Editing a helical minibinder against a Burkholderia DUF2726 protein

A serine lay at the centre of the binding site, partway along a helix whose exposed face mixed small alanines with glutamates, a valine and a histidine. That helix belonged to the target, a DUF2726 domain-containing protein from Burkholderia, and the design placed against it was a 69-residue minibinder. All structures and binding effects described here were computed, not measured, and may be mistaken.

Target sequence: MKQVFNSEREFNIYQVVVQLCPNHLVFPNCALQSIMSYDRLKELVDQDDFGYYLRASVDIVVVSSTTYLPMLAIEVDSPWHDTDRQQVRDERKDRLFSTAGIPFLRLRPLGRPTPEVVRAEVASHIAELVSALRSDIPGYDQAQGLLRDLAEPNN

Starting binder sequence: HSESEEIRERLRQRIQELEEQIQDPDSNMTPREVIKKLSNLIPELARNGFPELALEAFDILLDYLKESQ

In silico complex, binder last:
């Protein structure tokens, strides 16, 4: 067996997401093959992106408790994220989530903020992402539920 | 008082001005514009050393989301 979270920061953000999305299922360290259709991706992306899809994972996924579809994926970037190799992998991952129609949020590293500040930053990024979604994408109505959950006083 | 206190007070005044614009019916701000301005401001305040102001801006966002429900 091995550790599910690679860092304390990743675990803290996971806990914040669970608190912000209390009516949803939240999974850590999710393989892309678990949330994106193999046959659809094979048709839609080039061979290099497909190879990456077969090997890659995402740090956190929020899943609807009624449809069991992924509603939001979250990547927690490490301090070493600004390398050229990481930029290529980032662009590939961004294309895969866009092709799969899964809203994708990339959180940049912060210093050592308090839990309240982490919550405010994560919540603000979720709100911005969801508010910018086009109404014609798959899962738009499900994603709007996240805005309602953010507004709930007892999260 | 210090220079950082002057910067902090100026930033707080700008947050209050944004809150007034959000509440002003003549401003015609859309929900998307309101959320975008607040959600960009919150992380920027935290990263630049003003976490208390980030929390103030976050409270404004939460109040706005509650009213829009």
């Amino acid at each position: 067996m091995k550790q599910v979270f690679n860092s304390e920061r990743e675990f803290n953000i996971y806990q914040v997401v669970v608190q912000l999305c209390p009516n949803h299922l939240v999974f850590p360290n999710c393989a892309l093959q678990s949330i994106m259709s193999y046959d659809r991706l094979k048709e839609l992306v080039d061979q290099d992106d497909f190879g990456y899809y077969l090997r890659a994972s995402v740090d956190i996924v929020v899943v609807s408790s009624t449809t069991y579809l992924p509603m939001l994926a979250i990547e927690v970037d490490s301090p070493w994220h600004d390398t050229d190799r990481q930029q290529v992998r980032d662009e590939r991952k961004d294309r895969l989530f866009s092709t799969a129609g899964i809203p994708f949020l990339r959180l940049r590293p912060l210093g050592r903020p308090t839990p309240e500040v982490v919550r405010a930053e994560v919540a603000s990024h979720i709100a911005e992402l969801v508010s910018a979604l086009r109404s014609d994408i798959p899962g738009y109505d499900q994603a709007q539920g996240l805005l309602r959950d953010l507004a709930e006083p007892n999260n | 008082h210090s220079e950082s206190e002057e910067i902090r007070e100026r930033l707080r005044q700008r947050i209050q001005e944004l809150e007034e614009q959000i509440q002003d019916p003549d401003s015609n701000m859309t929900p998307r514009e309101v959320i975008k301005k607040l959600s960009n401001l919150i992380p920027e305040l935290a990263r630049n050393g003003f976490p208390e102001l980030a929390l103030e801006a976050f409270d404004i966002l939460l109040d706005y989301l509650k009213e829009s429900q």

In the starting model, the binder met the target mainly through its second and third helices. Along the second, R32 lay against the target's A132, I35 against A127 and S131, and S39 against the central serine, S124. Further on, I42 covered the target's A120 and S124, and P43 met E121 and H125. Along the third helix, L55 touched the target's E116 and V117, F58 rested on A120 and A123, L61 reached S124, and L65 and K66 met A151. The binder's terminal Q69 lay against the target's R148.

Each candidate was made from, and compared with, the best design at that point, called the parent sequence. All edits were in the binder.

The first candidate carried P31Q, replacing a proline in the second helix that had no consistent contact with the target. Predicted affinity increased, and the edit entered the parent sequence. The glutamine had no consistent contact either, so the interface did not explain the gain. An effect on the binder's own helix was possible, since glutamine allows backbone geometry that proline restricts.

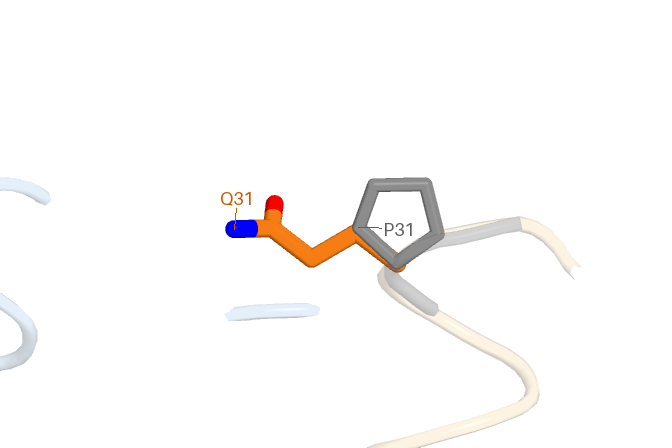
The P31Q edit, with the old side chain in gray and the new one in orange; target residues, blue in close-ups, were too distant to be drawn here. These views use one predicted model apiece and draw its polar contacts as dashes; only those that persist from model to model count as bonds in the text.

S39E/A46Q lengthened two small side chains on the second helix. S39 had rested against the target's S124 and formed a hydrogen bond with E128, while A46 had only grazed the target's V117. The pair was predicted to impair binding severely and was dropped. No reliable bound arrangement emerged, so there were no new contacts to read. A glutamate beside E128 may have been repelled, or either longer side chain may have lacked room.

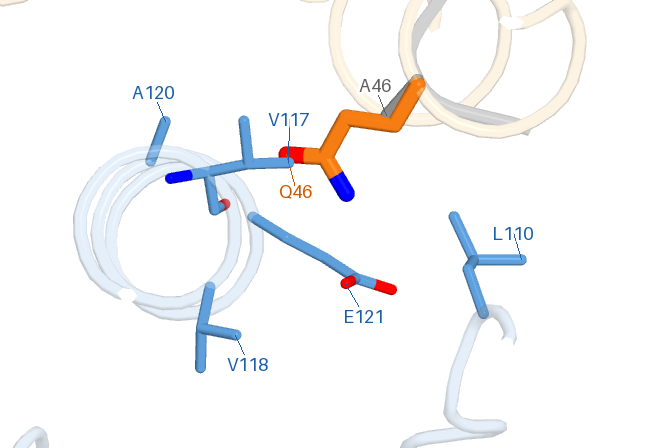
A46Q, with the candidate laid onto the parent's pose, near target residues L110, V117, V118, A120 and E121.

Near the end of the third helix, K66R exchanged one positive side chain for another where the lysine had made only marginal contact with the target's A151. Predicted affinity was essentially unchanged, and the parent sequence kept its lysine. The arginine lay against A151 and formed a hydrogen bond to its backbone. At the rim of an interface, such a bond competes with water, which may be why it brought no clear benefit.

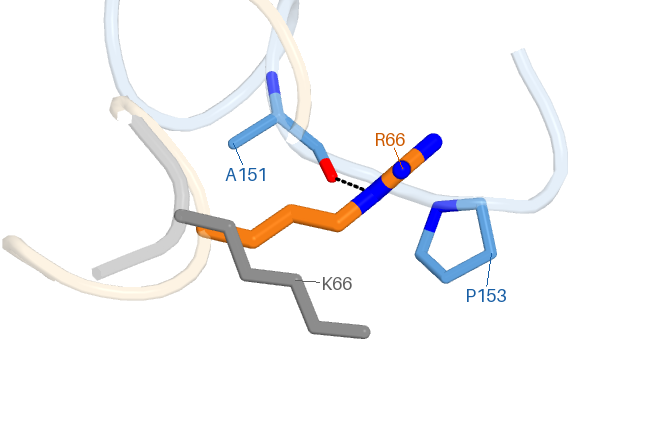
K66R beside target residues A151 and P153.

R32Q/S39K removed a positive charge from one part of the second helix and added one two turns along. R32 had leaned on the target's A132, and S39 had touched S124 while hydrogen bonding to E128. This candidate was far inferior by the score and was not kept. The binder could no longer be placed with confidence. Although a lysine might seem a natural partner for the target's E128, its length may have been awkward in a space that held a serine. The loss of R32 could also have contributed.

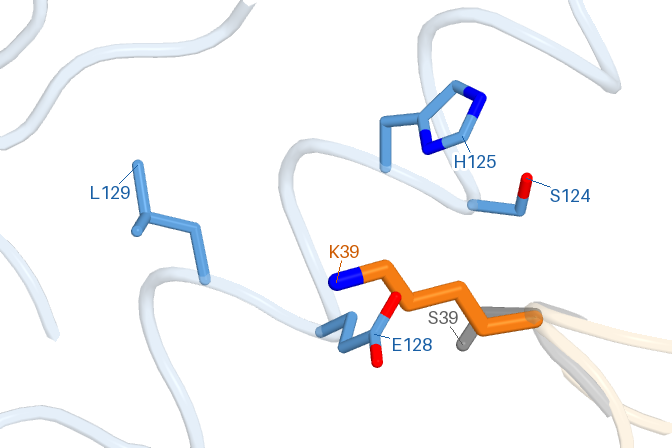
S39K, superimposed on the parent's pose, among target residues S124, H125, E128 and L129.

In K36A/A46T, both edits fell on second-helix residues with only glancing contacts, K36 with the target's E128 and A46 with V117. Together they were predicted to destabilize the complex greatly, and the parent sequence stood. The model gave no dependable pose, and such faint original contacts did little to explain the size of the loss. The lysine may have offered useful positive charge near an acidic surface, or the branched threonine may have suited the helix less well than alanine.

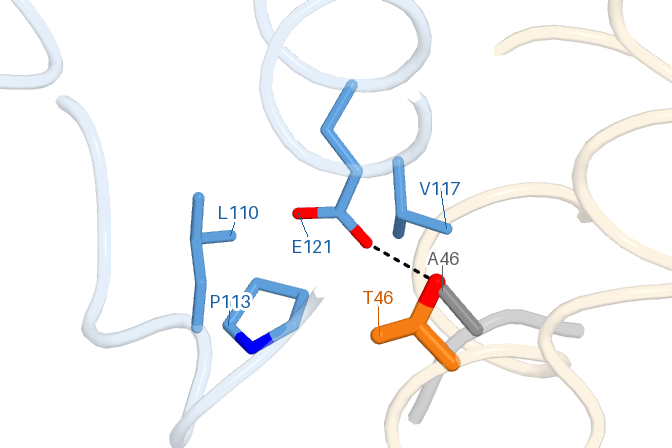
A46T with target residues L110, P113, V117 and E121.

F58Y added a hydroxyl to the third-helix ring that lay over the target's A120 and A123. Predicted affinity decreased sharply, so phenylalanine stayed. With no trustworthy pose for the candidate, the reason had to be inferred from the parent. Alanines on neighbouring helical turns leave a shallow, nonpolar bed for a ring, and a hydroxyl at its tip could have been crowded or buried without a hydrogen-bond partner.

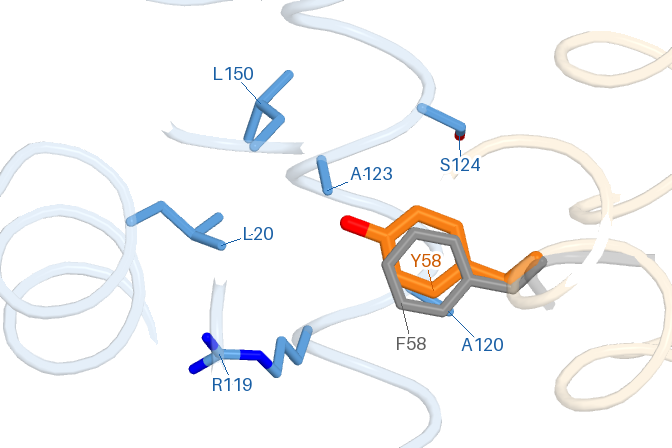
F58Y, overlaid on the parent's pose, with target residues L20, R119, A120, A123, S124 and L150.

F58N put a short polar amide in place of the same ring over the target's A120 and A123. The edit was expected to reduce affinity greatly and was discarded. The binder's position became uncertain. Asparagine probably could not cover the alanines' methyl groups as the ring had, and together with the tyrosine result this suggested that both shape and nonpolar character mattered here.

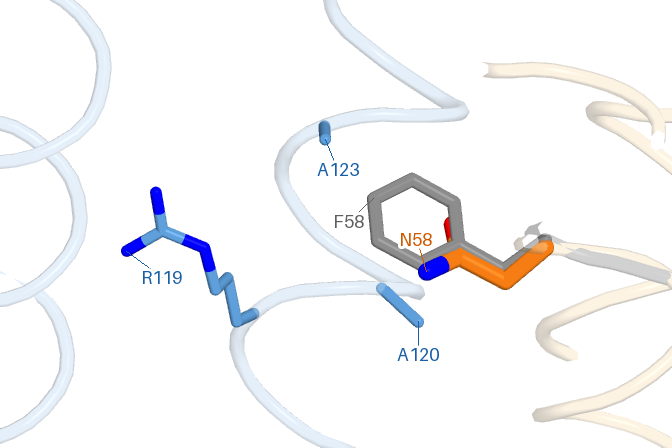
F58N, placed on the parent's pose, opposite target residues R119, A120 and A123.

The next candidate, I42L, changed the branching of a second-helix side chain that sat against the target's A120 and S124. It was predicted to impair binding severely, and isoleucine was retained. No convincing complex was modelled. Because leucine and isoleucine are alike in size and hydrophobicity, shape was the likely cause: moving the branch one carbon outward may have spoiled a close fit against the target helix.

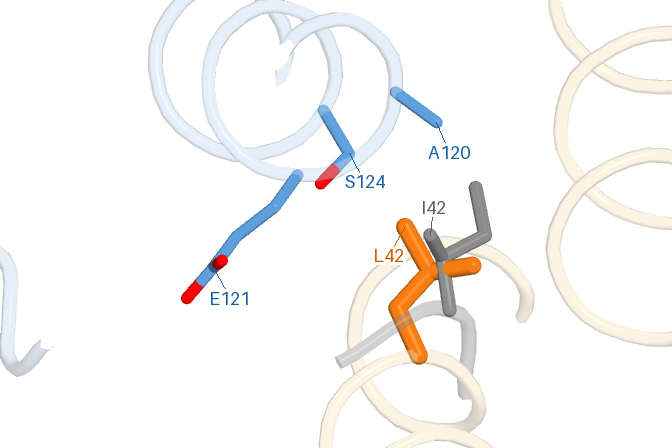
I42L, laid onto the parent's pose, facing target residues A120, E121 and S124.

L65A shortened a leucine late in the third helix that had been in contact with the target's A151. A large decrease in predicted affinity followed, and the edit was left behind. The candidate had no well-defined binding position. Alanine is comfortable in a helix, but it probably could not reach A151, and it may also have left a gap in the binder's own packing.

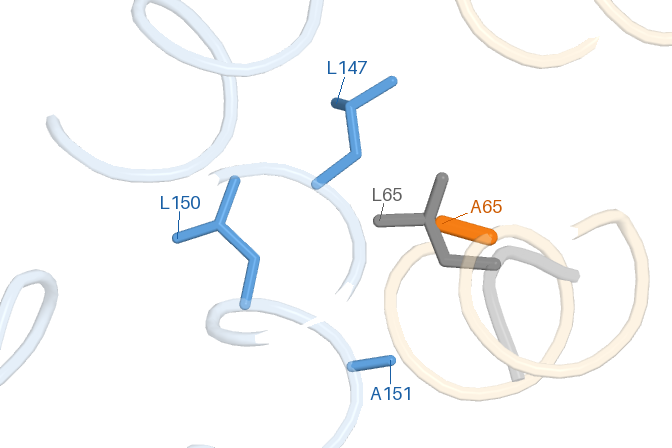
L65A, superimposed on the parent's pose, near target residues L147, L150 and A151.

S39N/F58A altered both contacting helices, replacing the serine that met the target's S124 and E128 and the ring that covered A120 and A123. By the score, the result was far inferior to the parent sequence, which stayed in place. Its pose was too uncertain to interpret. Losing the ring was a plausible cause, given the other substitutions at position 58, but the asparagine's share could not be separated out.

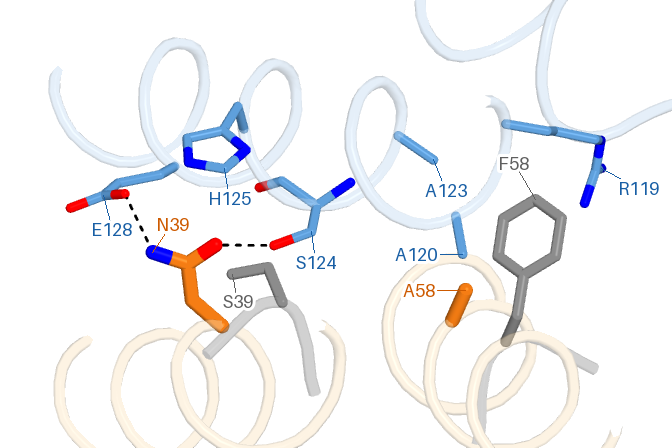
S39N/F58A with target residues R119, A120, A123, S124, H125 and E128.

R32Q/F58D replaced the arginine lying against the target's A132 and put an acid where the ring had met A120 and A123. The combination was predicted to destabilize the complex strongly and was not carried forward. It yielded no reliable interface. Burying a carboxylate against alanines would be costly, and the target's nearby R119 apparently did not compensate. As before, R32Q came with another edit, so its own effect remained unknown.

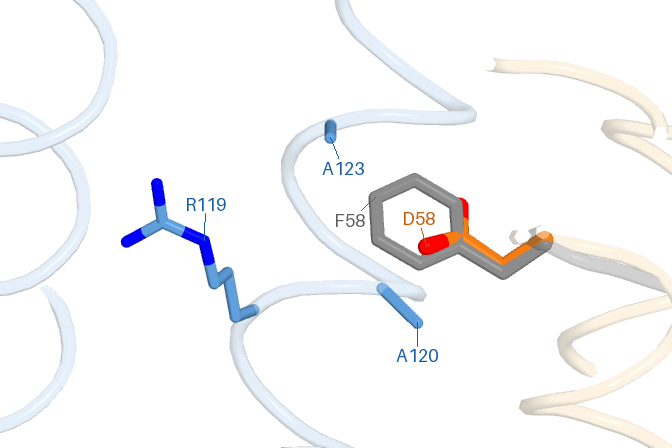
F58D, overlaid on the parent's pose, beside target residues R119, A120 and A123.

R32F/S39H introduced two rings on the second helix, one where arginine had touched the target's A132 and one where serine had engaged S124 and E128. Predicted affinity decreased steeply, and neither edit was kept. The model could not settle the binder on the target. Histidine may have been too bulky so near the target helix, although phenylalanine might equally have been a poor substitute for a flexible, charged arginine.

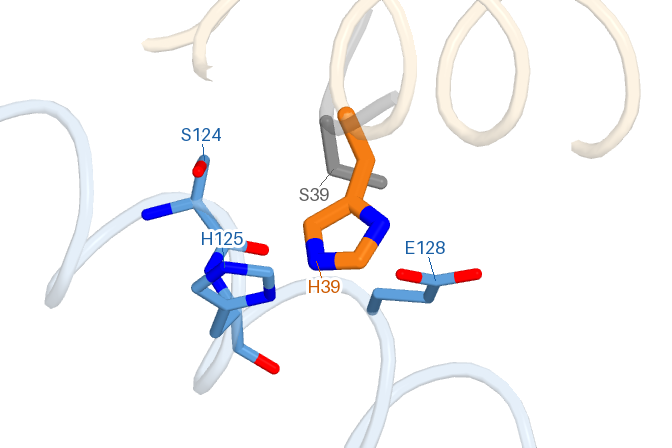
S39H, placed on the parent's pose, with target residues S124, H125 and E128.

I35H changed a second-helix isoleucine that nestled among the target's A127, E128 and S131. This edit was expected to reduce affinity by a wide margin, leaving the parent sequence as it was. No new contacts could be assigned with confidence. A flat, polar imidazole probably filled that shallow recess less well than a branched hydrocarbon.

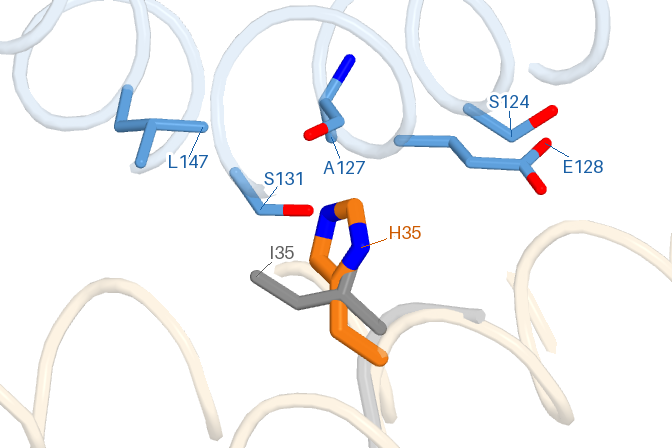
I35H, laid onto the parent's pose, among target residues S124, A127, E128, S131 and L147.

P43T replaced a proline within the second helix that had rested on the target's E121. The edit was predicted to improve binding and joined P31Q in the parent sequence. The threonine lay against the target's H125 instead, and contacts shifted elsewhere along the helix. The binder's R32 now reached S131, while its S39 gained a hydrogen bond to the backbone of S124 and fitted more closely against E128. Proline cannot donate a helical backbone hydrogen bond, so replacing it may have let the helix settle better against the target.

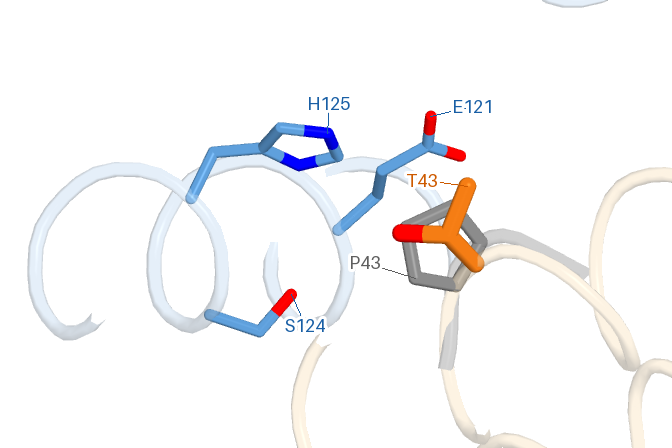
P43T beside target residues E121, S124 and H125.

On this new parent, S39D replaced a serine that touched the target's S124 and E128, hydrogen bonding to the backbone of the former and the side chain of the latter. Predicted affinity decreased greatly, and the candidate was set aside. There was no dependable pose to inspect. In this sequence context, trading a hydrogen-bond donor for a negative charge beside E128 may have cost more than the aspartate could recover.

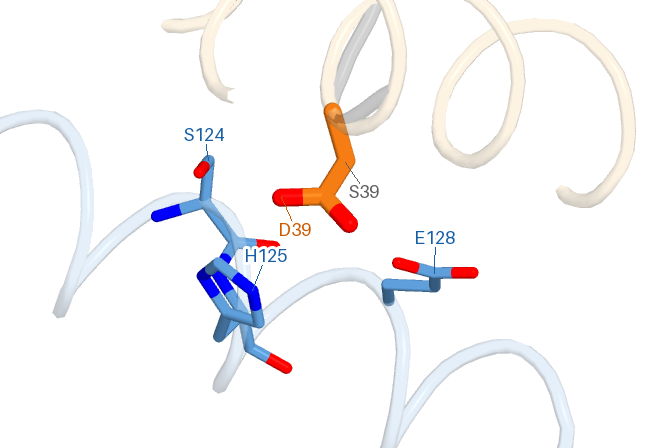
S39D, superimposed on the parent's pose, near target residues S124, H125 and E128.

S39D/P51D combined that same replacement of the serine at the target's S124 and E128 with an edit early in the third helix, where P51 had only brushed the target's V117. The pair was predicted to stabilize the complex, and both edits entered the parent sequence. D39 formed hydrogen bonds with the target's S124 and H125, including the backbone of H125, and lay against those residues and E128, whose like charge remained close. D51 rested on V117. Elsewhere, the binder's K36 and K66 made firmer contact with E128 and A151, respectively, while its I42 lost contact with A120 and its R47 lost a hydrogen bond to the backbone of the target's R108.

Since this candidate differed from the previous one only by P51D, that edit made the difference when D39 was present, although its effect alone was untested. Aspartate often suits the start of a helix, and it may have adjusted the binder enough for D39 to find polar partners. An edit's value could thus depend on a residue in another helix.

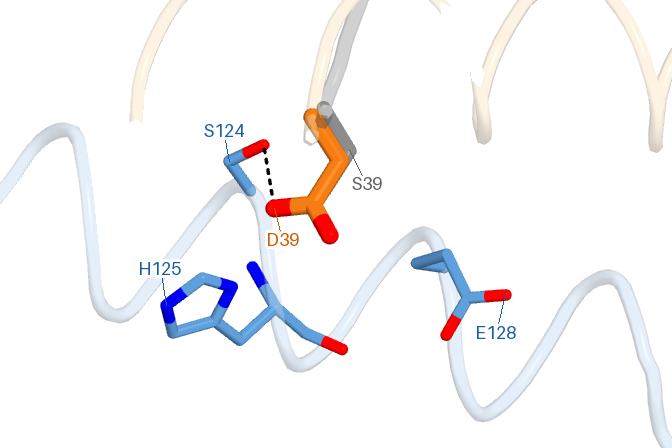
S39D in the S39D/P51D candidate, with target residues S124, H125 and E128.

L61W enlarged the third-helix leucine that reached the target's S124. The candidate was far inferior by the score, so leucine remained. It could not be positioned reliably on the target. With the binder's D39 and I42 also gathered around S124, there was probably too little space for an indole ring.

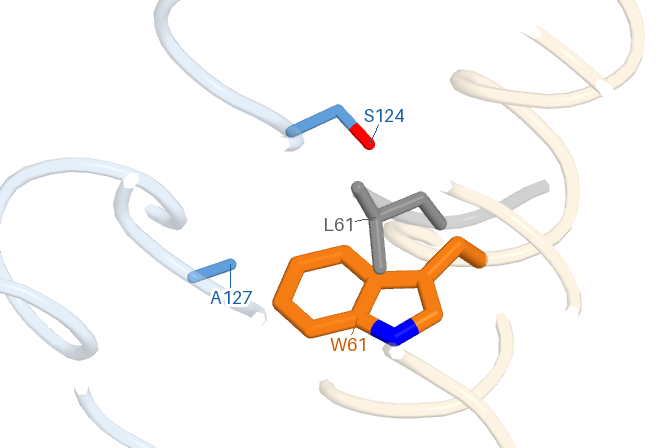
L61W, overlaid on the parent's pose, opposite target residues S124 and A127.

I35H was then made in the updated parent sequence, where the isoleucine still sat among the target's A127, E128 and S131. It was again predicted to impair binding severely and was not adopted. Once more no credible pose emerged. The intervening edits had not made histidine acceptable, which supported the inference that this recess suited a compact nonpolar side chain.

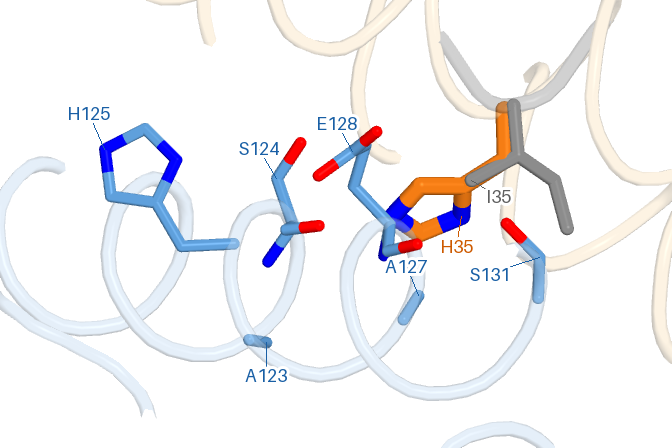
I35H, laid onto the updated parent's pose, with target residues A123, S124, H125, A127, E128 and S131.

The best design overall carried P31Q/S39D/P43T/P51D. It was far superior to the starting binder by the score, and its interface was modelled with confidence.

Final binder sequence: HSESEEIRERLRQRIQELEEQIQDPDSNMTQREVIKKLDNLITELARNGFDELALEAFDILLDYLKESQ

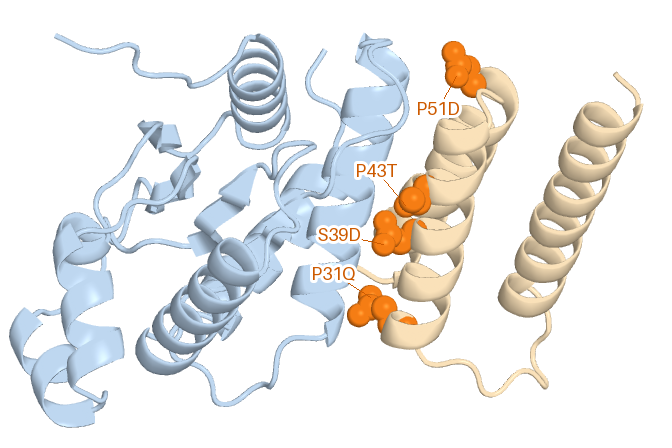
The whole final complex, with the target in pale blue, the binder in pale orange and the side chains that differ from the start as orange spheres.

Against this target, the predictions favored closely fitted nonpolar side chains over small surface residues. On the binder, that meant isoleucine at 35 against A127, E128 and S131, isoleucine at 42 against E121 and S124, phenylalanine at 58 over A120 and A123, and leucines at 61 and 65 against S124 and A151. The binder's L55 also covered E116 and V117, though it was never varied. Among polar contacts, the favored design had aspartate at 39 hydrogen bonding to the target's S124 and H125, but only in company with aspartate at 51, and its K36 formed a salt bridge with the target's E128. The predictions also favored glutamine and threonine over the prolines at 31 and 43.

The edits to avoid, as predicted, were histidine at 35, leucine at 42, polar replacements at 58, tryptophan at 61, alanine at 65 and aspartate at 39 on its own. Candidates with other residues at 39, or larger ones at 46, also fared poorly, though always alongside a second edit. Like charges remained close between the binder's D39 and the target's E128, and between its R47 and the target's R108, so the predictions tolerated some repulsion in a design that kept its nonpolar side chains intact.